# Reading a nanobody interface on a YbaB/EbfC protein, mutant by mutant

The surface our nanobody covers is mostly helical. One helix carries acidic side chains interspersed with glycine and alanine and runs into a short loop, while a second offers a mix of charged and hydrophobic residues. They belong to a YbaB/EbfC family nucleoid-associated protein from Nonomuraea, and the sequence may represent just one domain.

Target sequence: MAERERRTGDPELDRLMTEFQANSQEFAGVMAEIGDVVGQAAGADDKIRVRVSASGQLLGLRIDPRAMRLGSQELAETIVELSRRATEDAARRTMELTRPYLETDSR

Starting nanobody (VHH): QVQLVESGGGLVQAGGSLRLSCAASGFTSTINATRWYRQAPGKEREWVAAITGRRGSTYYADSVKGRFTISRDNAKNTVYLQMNSLKPEDTAVYYCNVRVFTPDGGLINYWGQGTQVTVSA

Predicted structure:
């Protein structure tokens, strides 16, 4: 019977190679999870909520009608600040998804 | 309370099919991804497949590509793993894993109890 292409003949090395391959495939899949990340921030007593992608692209903006009392200038400034905070939140979430695969002493 | 329940495992002959379910309940935060892992006796747990929470992108380990399909029913908060053309080496306990972000941006992994899949020659 022909040996499997991936076998090395050393049981311990074969076990290590299989584990490494599995971790590499799992990590490659994490890039799809990063593409799904949404960062969020809320302000004006939760009446304004901003959502952005991992790259900071605006994905959603919710303004409770009562937040319109802020006036246009304060509302605009609040949205800009929330966008910055949401982008930071997205970056944090992205880091958490990758952390287990960048550290050598996992678990 | 948060709960993950796998079901659908069993005994099947090689070449057969099974569909596993991972039912999620009690989650208040958006699920970032649901993953299937498996662990055969005496082996390390290995990743099998994943589906992302927002876009539904799917990814598979090379050993199952073309035979397994992961899918999601949002109305039931359930993720499925359709396993076709099963082989004896697919025998394992299959675990569902759900990845959820905390409000502060941390990541929590939740695991189900597992469901046994046995594929006889």
């Amino acid at each position: 019977m022909a040996e499997r292409e991936r076998r090395t003949g050393d049981p311990e090395l074969d076990r290590l190679m299989t584990e490494f391959q599995a971790n590499s495939q799992e990590f490659a899949g994490v890039m799809a999870e990063i593409g799904d990340v949404v960062g969020q921030a809320a302000g004006a007593d939760d009446k304004i909520r901003v959502r952005v992608s991992a790259s900071g692209q605006l994905l959603g903006l919710r303004i409770d009608p009562r937040a319109m009392r802020l006036g246009s200038q304060e509302l605009a400034e609040t949205i800009v600040e929330l966008s910055r905070r949401a982008t930071e939140d997205a970056a944090r979430r992205t880091m958490e998804l990758t952390r287990p695969y960048l550290e050598t002493d996992s678990r | 309370q948060v709960q993950l329940v796998e079901s659908g495992g069993g005994l099947v002959q090689a070449g057969g099919s099974l569909r596993l379910s991972c039912a999620a309940s009690g989650f208040t935060s958006t699920i970032n991804a649901t993953r299937w892992y498996r662990q055969a006796p005496g082996k390390e747990r290995e990743w099998v497949a994943a589906i992302t929470g927002r876009r539904g992108s799917t990814y598979y380990a090379d050993s199952v590509k073309g035979r397994f399909t992961i899918s999601r029913d949002n109305a039931k908060n359930t993720v499925y793993l359709q396993m076709n053309s099963l082989k004896p080496e697919d025998t394992a306990v299959y675990y569902c894993n759900v990845r959820v972000f905390t409000p502060d941006g941390g990541l929590i992994n939740y695991w189900g109890q597992g469901t046994q899949v046995t594929v006889s020659a």

Every structure here, and every gain, loss or tie, is a computed estimate rather than a measurement. Numbering is sequential along each chain and follows no antibody scheme. Target residues are marked as such, and all others belong to the binder.

At the start, the nanobody's framework sits against target Gln25 and Glu26, CDR1 meets target Glu26 and Glu33, CDR2 gathers around target Asp36, and CDR3 reaches the second helix. Each mutant is compared with the parent sequence, meaning the best design so far.

## Mutant 1: Arg55Asn

Problem: What does Arg55Asn do in CDR2?

Solution: Predicted affinity increases, and this becomes the parent sequence. Arg55 packs against target Asp36, with a salt bridge and a backbone hydrogen bond, whereas Asn55 makes no lasting contact. Elsewhere, Arg99 gains packing and a hydrogen bond at target Leu97, and Thr52 moves its packing from target Ala32 to Gly29. Arg35 and Tyr37 lose hydrogen bonds to target Tyr101 and Glu26, respectively. This exchange offers no clear explanation for the gain.

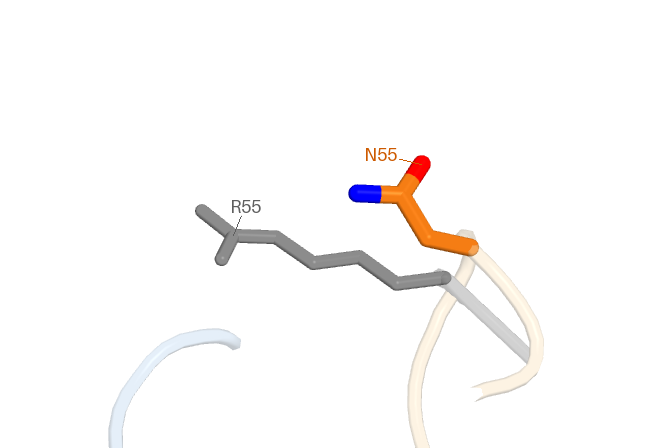
Arg55Asn, with the old binder laid onto the new pose: old side chain gray, new one orange, and no target residue (blue in these close-ups) near enough to draw. Each close-up shows one of several predicted models, with close polar atoms joined by dashes; the text follows the consensus of the predictions, so the two can differ.

## Mutant 2: Asn32His/Gly105Ser

Problem: How does Asn32His in CDR1 fare with Gly105Ser in CDR3?

Solution: The pair underperforms badly in silico and is dropped. In the parent sequence, Asn32 only grazes target Glu33, and Gly105 lies lightly against target Asp89, Arg92, Arg93 and Glu96. Both replacements add bulk, but the mutant has no reliable pose in which to judge either.

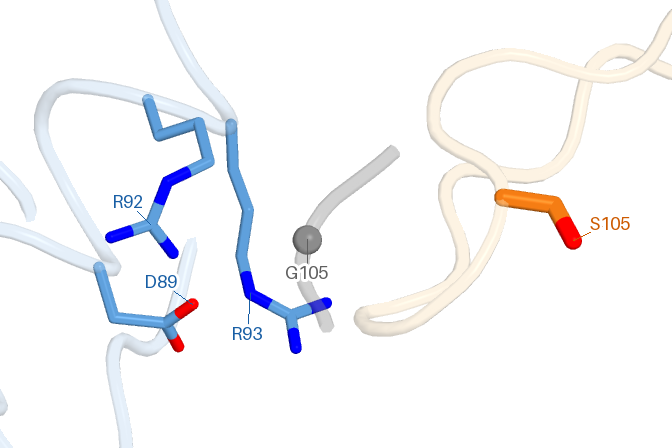
Gly105Ser laid onto the parent's pose, beside target Asp89, Arg92 and Arg93.

## Mutant 3: Gly105Ser

Problem: What about Gly105Ser alone?

Solution: It is far inferior by the score, so the parent sequence stays. No dependable pose emerges, showing that serine is enough to cause trouble without His32. Glycine allows backbone angles that other residues resist, and the loop, as it stands, may need that freedom.

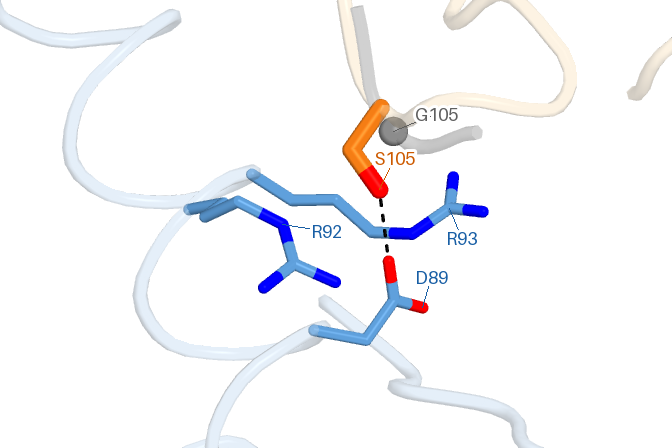
Gly105Ser with target Asp89, Arg92 and Arg93.

## Mutant 4: Gly105Ser/Gly106Thr

Problem: What if Gly105Ser is joined by its CDR3 neighbor, Gly106Thr?

Solution: The double mutant outperforms the parent sequence in silico and replaces it. Where glycine only skims the surface, Ser105 hydrogen-bonds to target Asp89 and Arg93 and packs against the latter. A hydroxyl suits this spot because it can both donate and accept hydrogen bonds. Tyr37 regains its bond to target Glu26, while Arg99 lets go of target Leu97.

Thr106 has no steady contact, not even glycine's faint one with target Glu96, yet it is the only difference from mutant 3. Its branched side chain may favor a loop shape that accommodates serine.

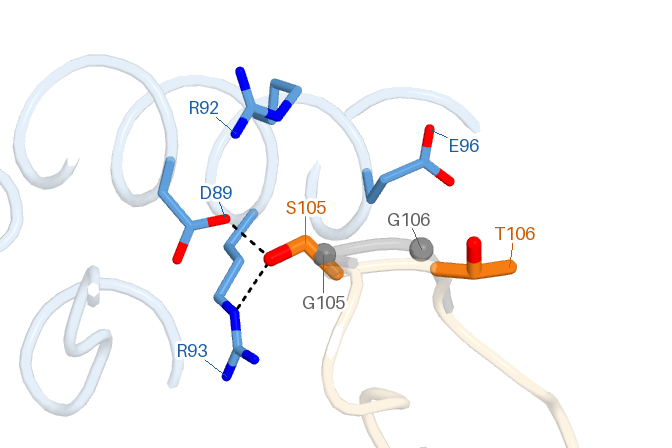
Gly105Ser/Gly106Thr with target Asp89, Arg92, Arg93 and Glu96.

## Mutant 5: Tyr59Leu/Phe101Glu

Problem: What follows from Tyr59Leu in CDR2 and Phe101Glu in CDR3?

Solution: Predicted affinity decreases sharply, and neither is kept. Tyr59 covers target Ala28, Gly29 and Ala32, while Phe101 rests on target Arg93, Glu96 and Leu97. The mutant cannot be placed with confidence. Glutamate plausibly fits poorly, since it brings negative charge near target Glu96 and removes a nonpolar ring, but leucine's share is unknown.

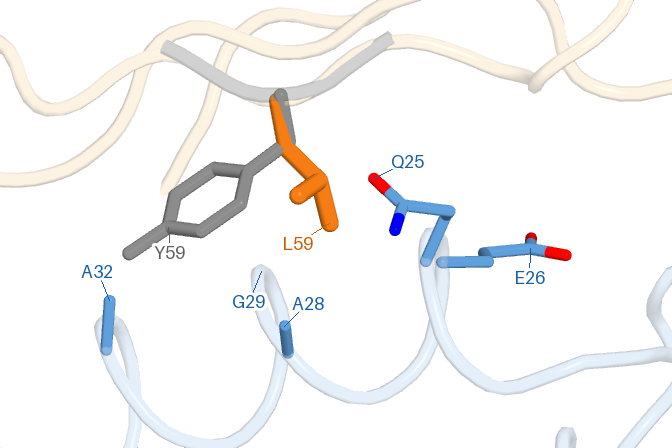
Tyr59Leu laid onto the parent's pose, with target Gln25, Glu26, Ala28, Gly29 and Ala32.

## Mutant 6: Leu107Lys

Problem: How does CDR3 respond to Leu107Lys?

Solution: The mutation is computed to be strongly unfavorable and is discarded. Leu107 packs against target Glu96 and Leu97. Lysine could in principle pair with the glutamate, but no convincing pose results. Leucine's compact, nonpolar shape probably matters more here than an opposite charge.

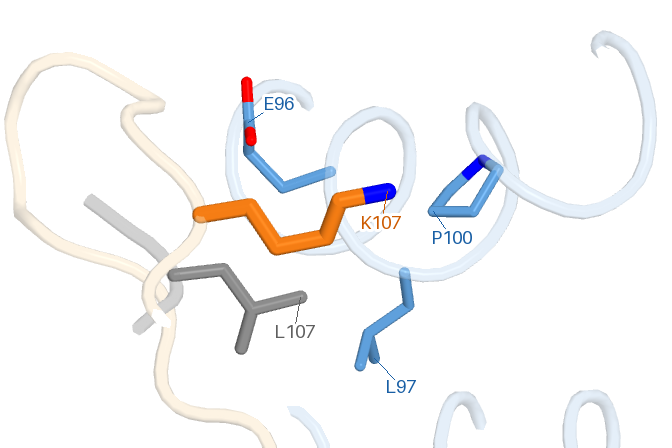
Leu107Lys laid onto the parent's pose, with target Glu96, Leu97 and Pro100.

## Mutant 7: Thr52Lys/Leu107Met

Problem: What happens with Thr52Lys in CDR2 and Leu107Met in CDR3?

Solution: Together they are expected to hurt considerably, leaving the parent sequence in place. Thr52 sits against target Gly29 and Glu33, and Leu107 against target Glu96 and Leu97. The mutant's pose is uncertain. Lysine may be too long to fit so near the helix, or methionine may replace leucine poorly; the pair cannot separate these ideas.

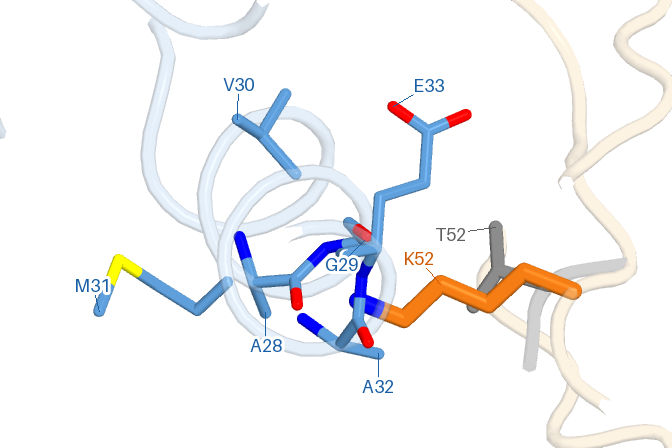
Thr52Lys laid onto the parent's pose, beside target Ala28 through Glu33.

## Mutant 8: Asn32His/Tyr59Ile

Problem: What does Asn32His in CDR1 do alongside Tyr59Ile in CDR2?

Solution: This mutant is superior by the score and becomes the parent sequence. Asn32 only brushes target Asp36, but His32 packs against target Glu33, Asp36, Val37 and Leu97 and hydrogen-bonds to the backbone of target Glu33. Its ring offers both a flat face and polar nitrogens, which suits this mixed surface. Ile59 covers target Ala28, Gly29 and Ala32, as tyrosine does.

The pose also shifts: Arg35 gains a salt bridge to target Glu26, and Thr52 packs on target Ala32 and hydrogen-bonds to target Asp36. Neither mutation is tested alone, so the credit stays with the pair.

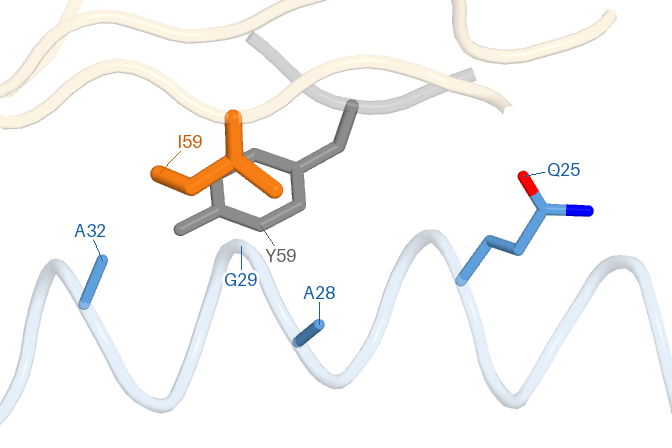
Tyr59Ile with target Gln25, Ala28, Gly29 and Ala32.

## Mutant 9: His32Phe/Leu107Tyr

Problem: What is the effect of His32Phe in CDR1 with Leu107Tyr in CDR3?

Solution: Predicted affinity decreases steeply, so both are set aside. No trustworthy pose remains. Phenylalanine lacks the nitrogens histidine can use to bond with the backbone of target Glu33, and tyrosine may crowd leucine's place on target Glu96 and Leu97. Either could be responsible.

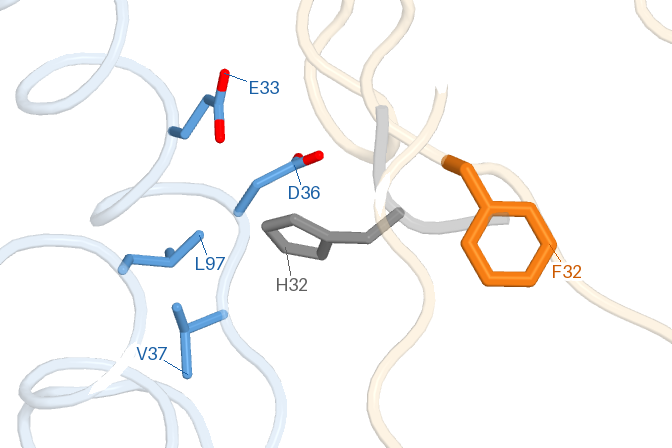
His32Phe with target Glu33, Asp36, Val37 and Leu97.

## Mutant 10: Ile59Phe/Phe101Arg

Problem: How do Ile59Phe in CDR2 and Phe101Arg in CDR3 compare?

Solution: They underperform by a wide margin in silico and are not retained. The complex is too uncertain to inspect. Tyrosine has already fitted over target Ala28, Gly29 and Ala32, so a ring at 59 is not an obvious fault. Suspicion leans toward Arg101, which puts a positive charge where phenylalanine packs on target Arg93 and Leu97.

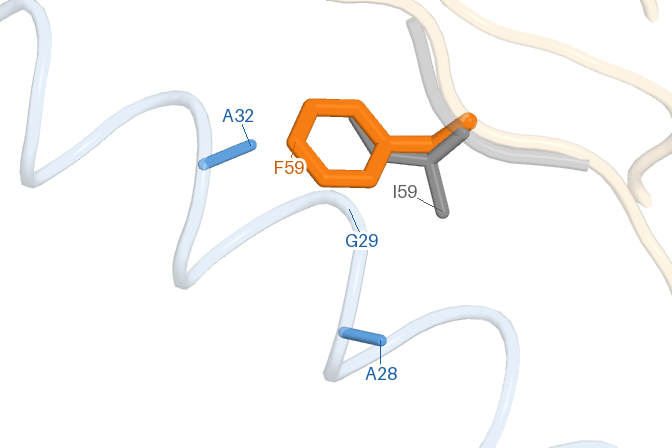
Ile59Phe laid onto the parent's pose, with target Ala28, Gly29 and Ala32.

## Mutant 11: Arg35Ile/Asn55Ala

Problem: What comes of Arg35Ile in CDR1 and Asn55Ala in CDR2?

Solution: The combination is computed to be highly unfavorable, and the parent sequence stands. Arg35 forms salt bridges with target Glu26 and Glu33, and Asn55 by now packs against and hydrogen-bonds to target Asp36. The replacements remove polar groups facing these acids, which may be why no credible pose is found. Their separate costs are unknown.

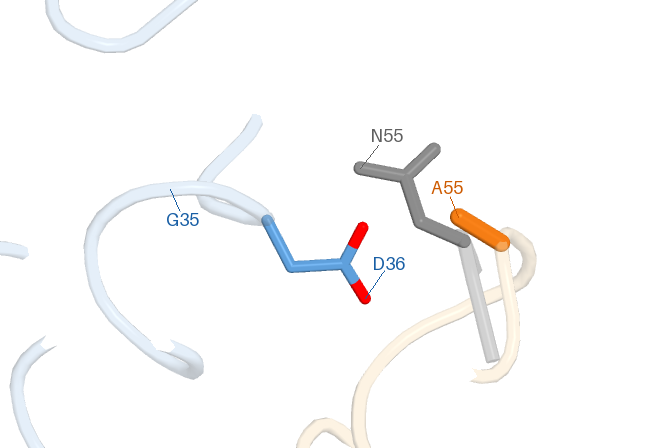
Asn55Ala laid onto the parent's pose, with target Gly35 and Asp36.

## Mutant 12: Arg54Ser

Problem: What does Arg54Ser change in CDR2?

Solution: Predicted affinity is about the same, and the parent sequence is retained. Arg54 packs on target Asp36 and Val38, with hydrogen bonds and a salt bridge to the aspartate, while Ser54 hardly reaches it. However, arginine also lies near target Arg51. Relieving that repulsion may offset the lost contacts.

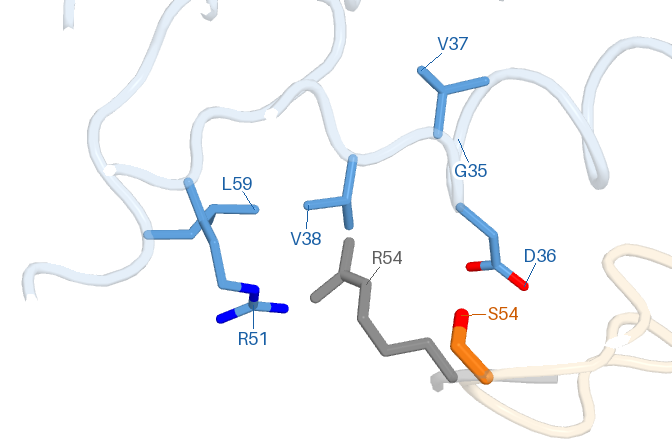
Arg54Ser with target Gly35 through Val38, Arg51 and Leu59.

## Mutant 13: Arg54Trp/Phe101Asp

Problem: How does Arg54Trp in CDR2 fare with Phe101Asp in CDR3?

Solution: The mutant is much inferior by the score and is dropped. It has no well-defined pose. Arginine's contacts with target Asp36 appear dispensable from mutant 12, although tryptophan's bulk could still interfere. Asp101 is also suspect, as another charged residue replacing the ring on target Arg93, Glu96 and Leu97.

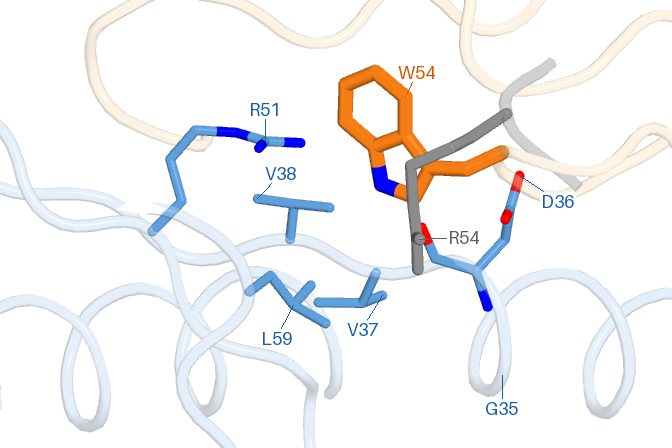
Arg54Trp laid onto the parent's pose, with target Gly35 through Val38, Arg51 and Leu59.

## Mutant 14: Asn55Glu/Ile59Met

Problem: What do Asn55Glu and Ile59Met do together in CDR2?

Solution: They are computed to be roughly neutral and are not carried forward. Glu55 keeps the packing and backbone hydrogen bond to target Asp36, but trades asparagine's side-chain bond for a nearby like charge. Met59 covers target Ala28 and Gly29 but misses Ala32, and Gly53 loses its bond to target Asp36. In possible compensation, Arg35 hydrogen-bonds to target Tyr101 and Trp47 packs on target Gly29.

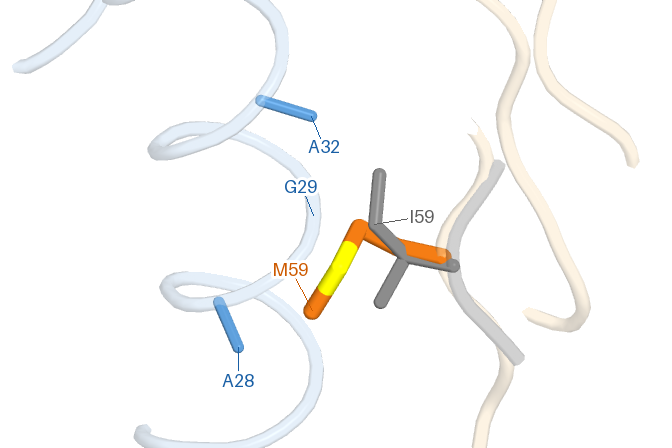
Ile59Met with target Ala28, Gly29 and Ala32.

## Mutant 15: Thr102Trp

Problem: What does Thr102Trp do in CDR3?

Solution: It is expected to hurt substantially and is discarded. Both threonine and tryptophan make only glancing contact with target Arg93. Leu107 loses its backbone hydrogen bond to target Glu96, while framework Asp62 gains a bond to target Gln25. These small changes do not account for so large a drop.

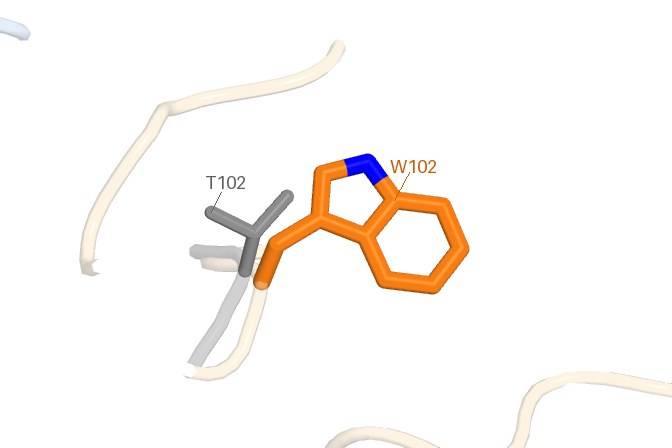
Thr102Trp, with no target residue near enough to draw.

## Mutant 16: Arg35Tyr

Problem: How does CDR1 respond to Arg35Tyr?

Solution: Predicted affinity decreases, so arginine stays. Tyr35 packs on target Glu33 and hydrogen-bonds to it and to the backbone of target Gly29, but cannot reproduce arginine's salt bridges to target Glu26 and Glu33. Asn55 gains a bond to target Gly35, while Thr52, Arg99 and Leu107 lose contacts with target Asp36, Glu33 and Glu96, respectively. Taken with mutant 11, this suggests that the site prefers a positive charge.

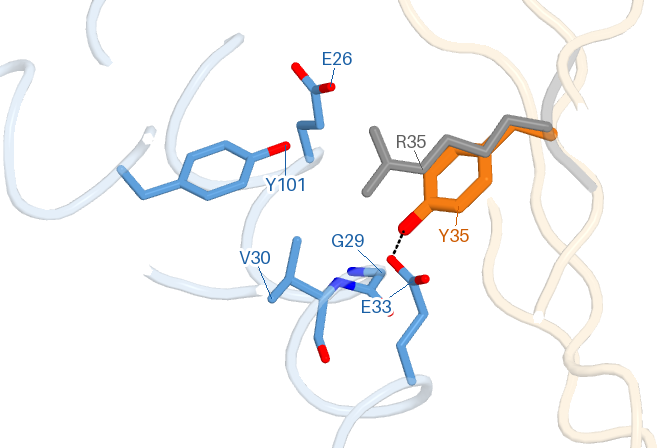
Arg35Tyr with target Glu26, Gly29, Val30, Glu33 and Tyr101.

## Mutant 17: Ala33Gln/Thr52Trp

Problem: What results from Ala33Gln in CDR1 and Thr52Trp in CDR2?

Solution: The pair underperforms severely in silico and is not kept. Ala33 packs on target Glu33, while Thr52 fits against target Ala32, Glu33 and Asp36, hydrogen-bonding to the last. No reliable pose survives enlarging both. Crowding is a reasonable guess, though neither mutation can be singled out.

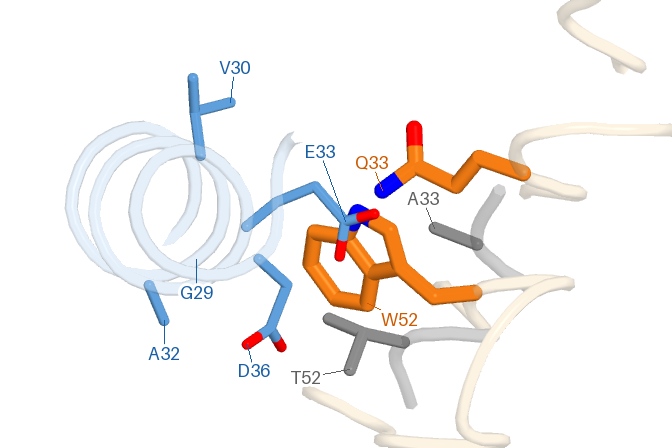
Ala33Gln/Thr52Trp with target Gly29, Val30, Ala32, Glu33 and Asp36.

## What this target wants from a binder

The best design is mutant 8, which carries Asn32His/Arg55Asn/Tyr59Ile/Gly105Ser/Gly106Thr. It is far superior to the start by the score, although its predicted interface is only moderately confident.

Final sequence: QVQLVESGGGLVQAGGSLRLSCAASGFTSTIHATRWYRQAPGKEREWVAAITGRNGSTIYADSVKGRFTISRDNAKNTVYLQMNSLKPEDTAVYYCNVRVFTPDSTLINYWGQGTQVTVSA

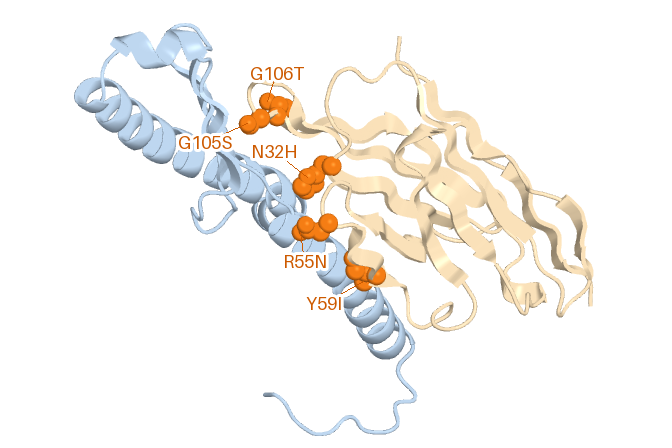
The final complex, with the target pale blue, the binder pale orange and side chains that differ from the start as orange spheres.

Along the acidic helix, the predictions favor positive charge, with Arg35 pairing with target Glu26 and Glu33, and Arg99 with target Glu33. Framework Tyr37, Trp47 and Asp62 cover target Gln25 and Glu26, though they are never varied. Small residues at 33 and 52 fit close to the helix, and a nonpolar surface such as Ile59 covers target Ala28, Gly29 and Ala32. Around target Asp36, the favored design uses His32's polar ring and hydrogen bonds from CDR2, where positions 54 and 55 tolerate some change.

On the second helix, the predictions favor hydrophobic Phe101 and Leu107 over target Leu97, and Ser105 facing target Asp89 and Arg93, provided Thr106 comes with it. They argue against removing Arg35's charge, or introducing lysine at 107 or tryptophan at 102. Charged residues at 101 and long or bulky ones at 52 also look best avoided, though that evidence comes only from double mutants.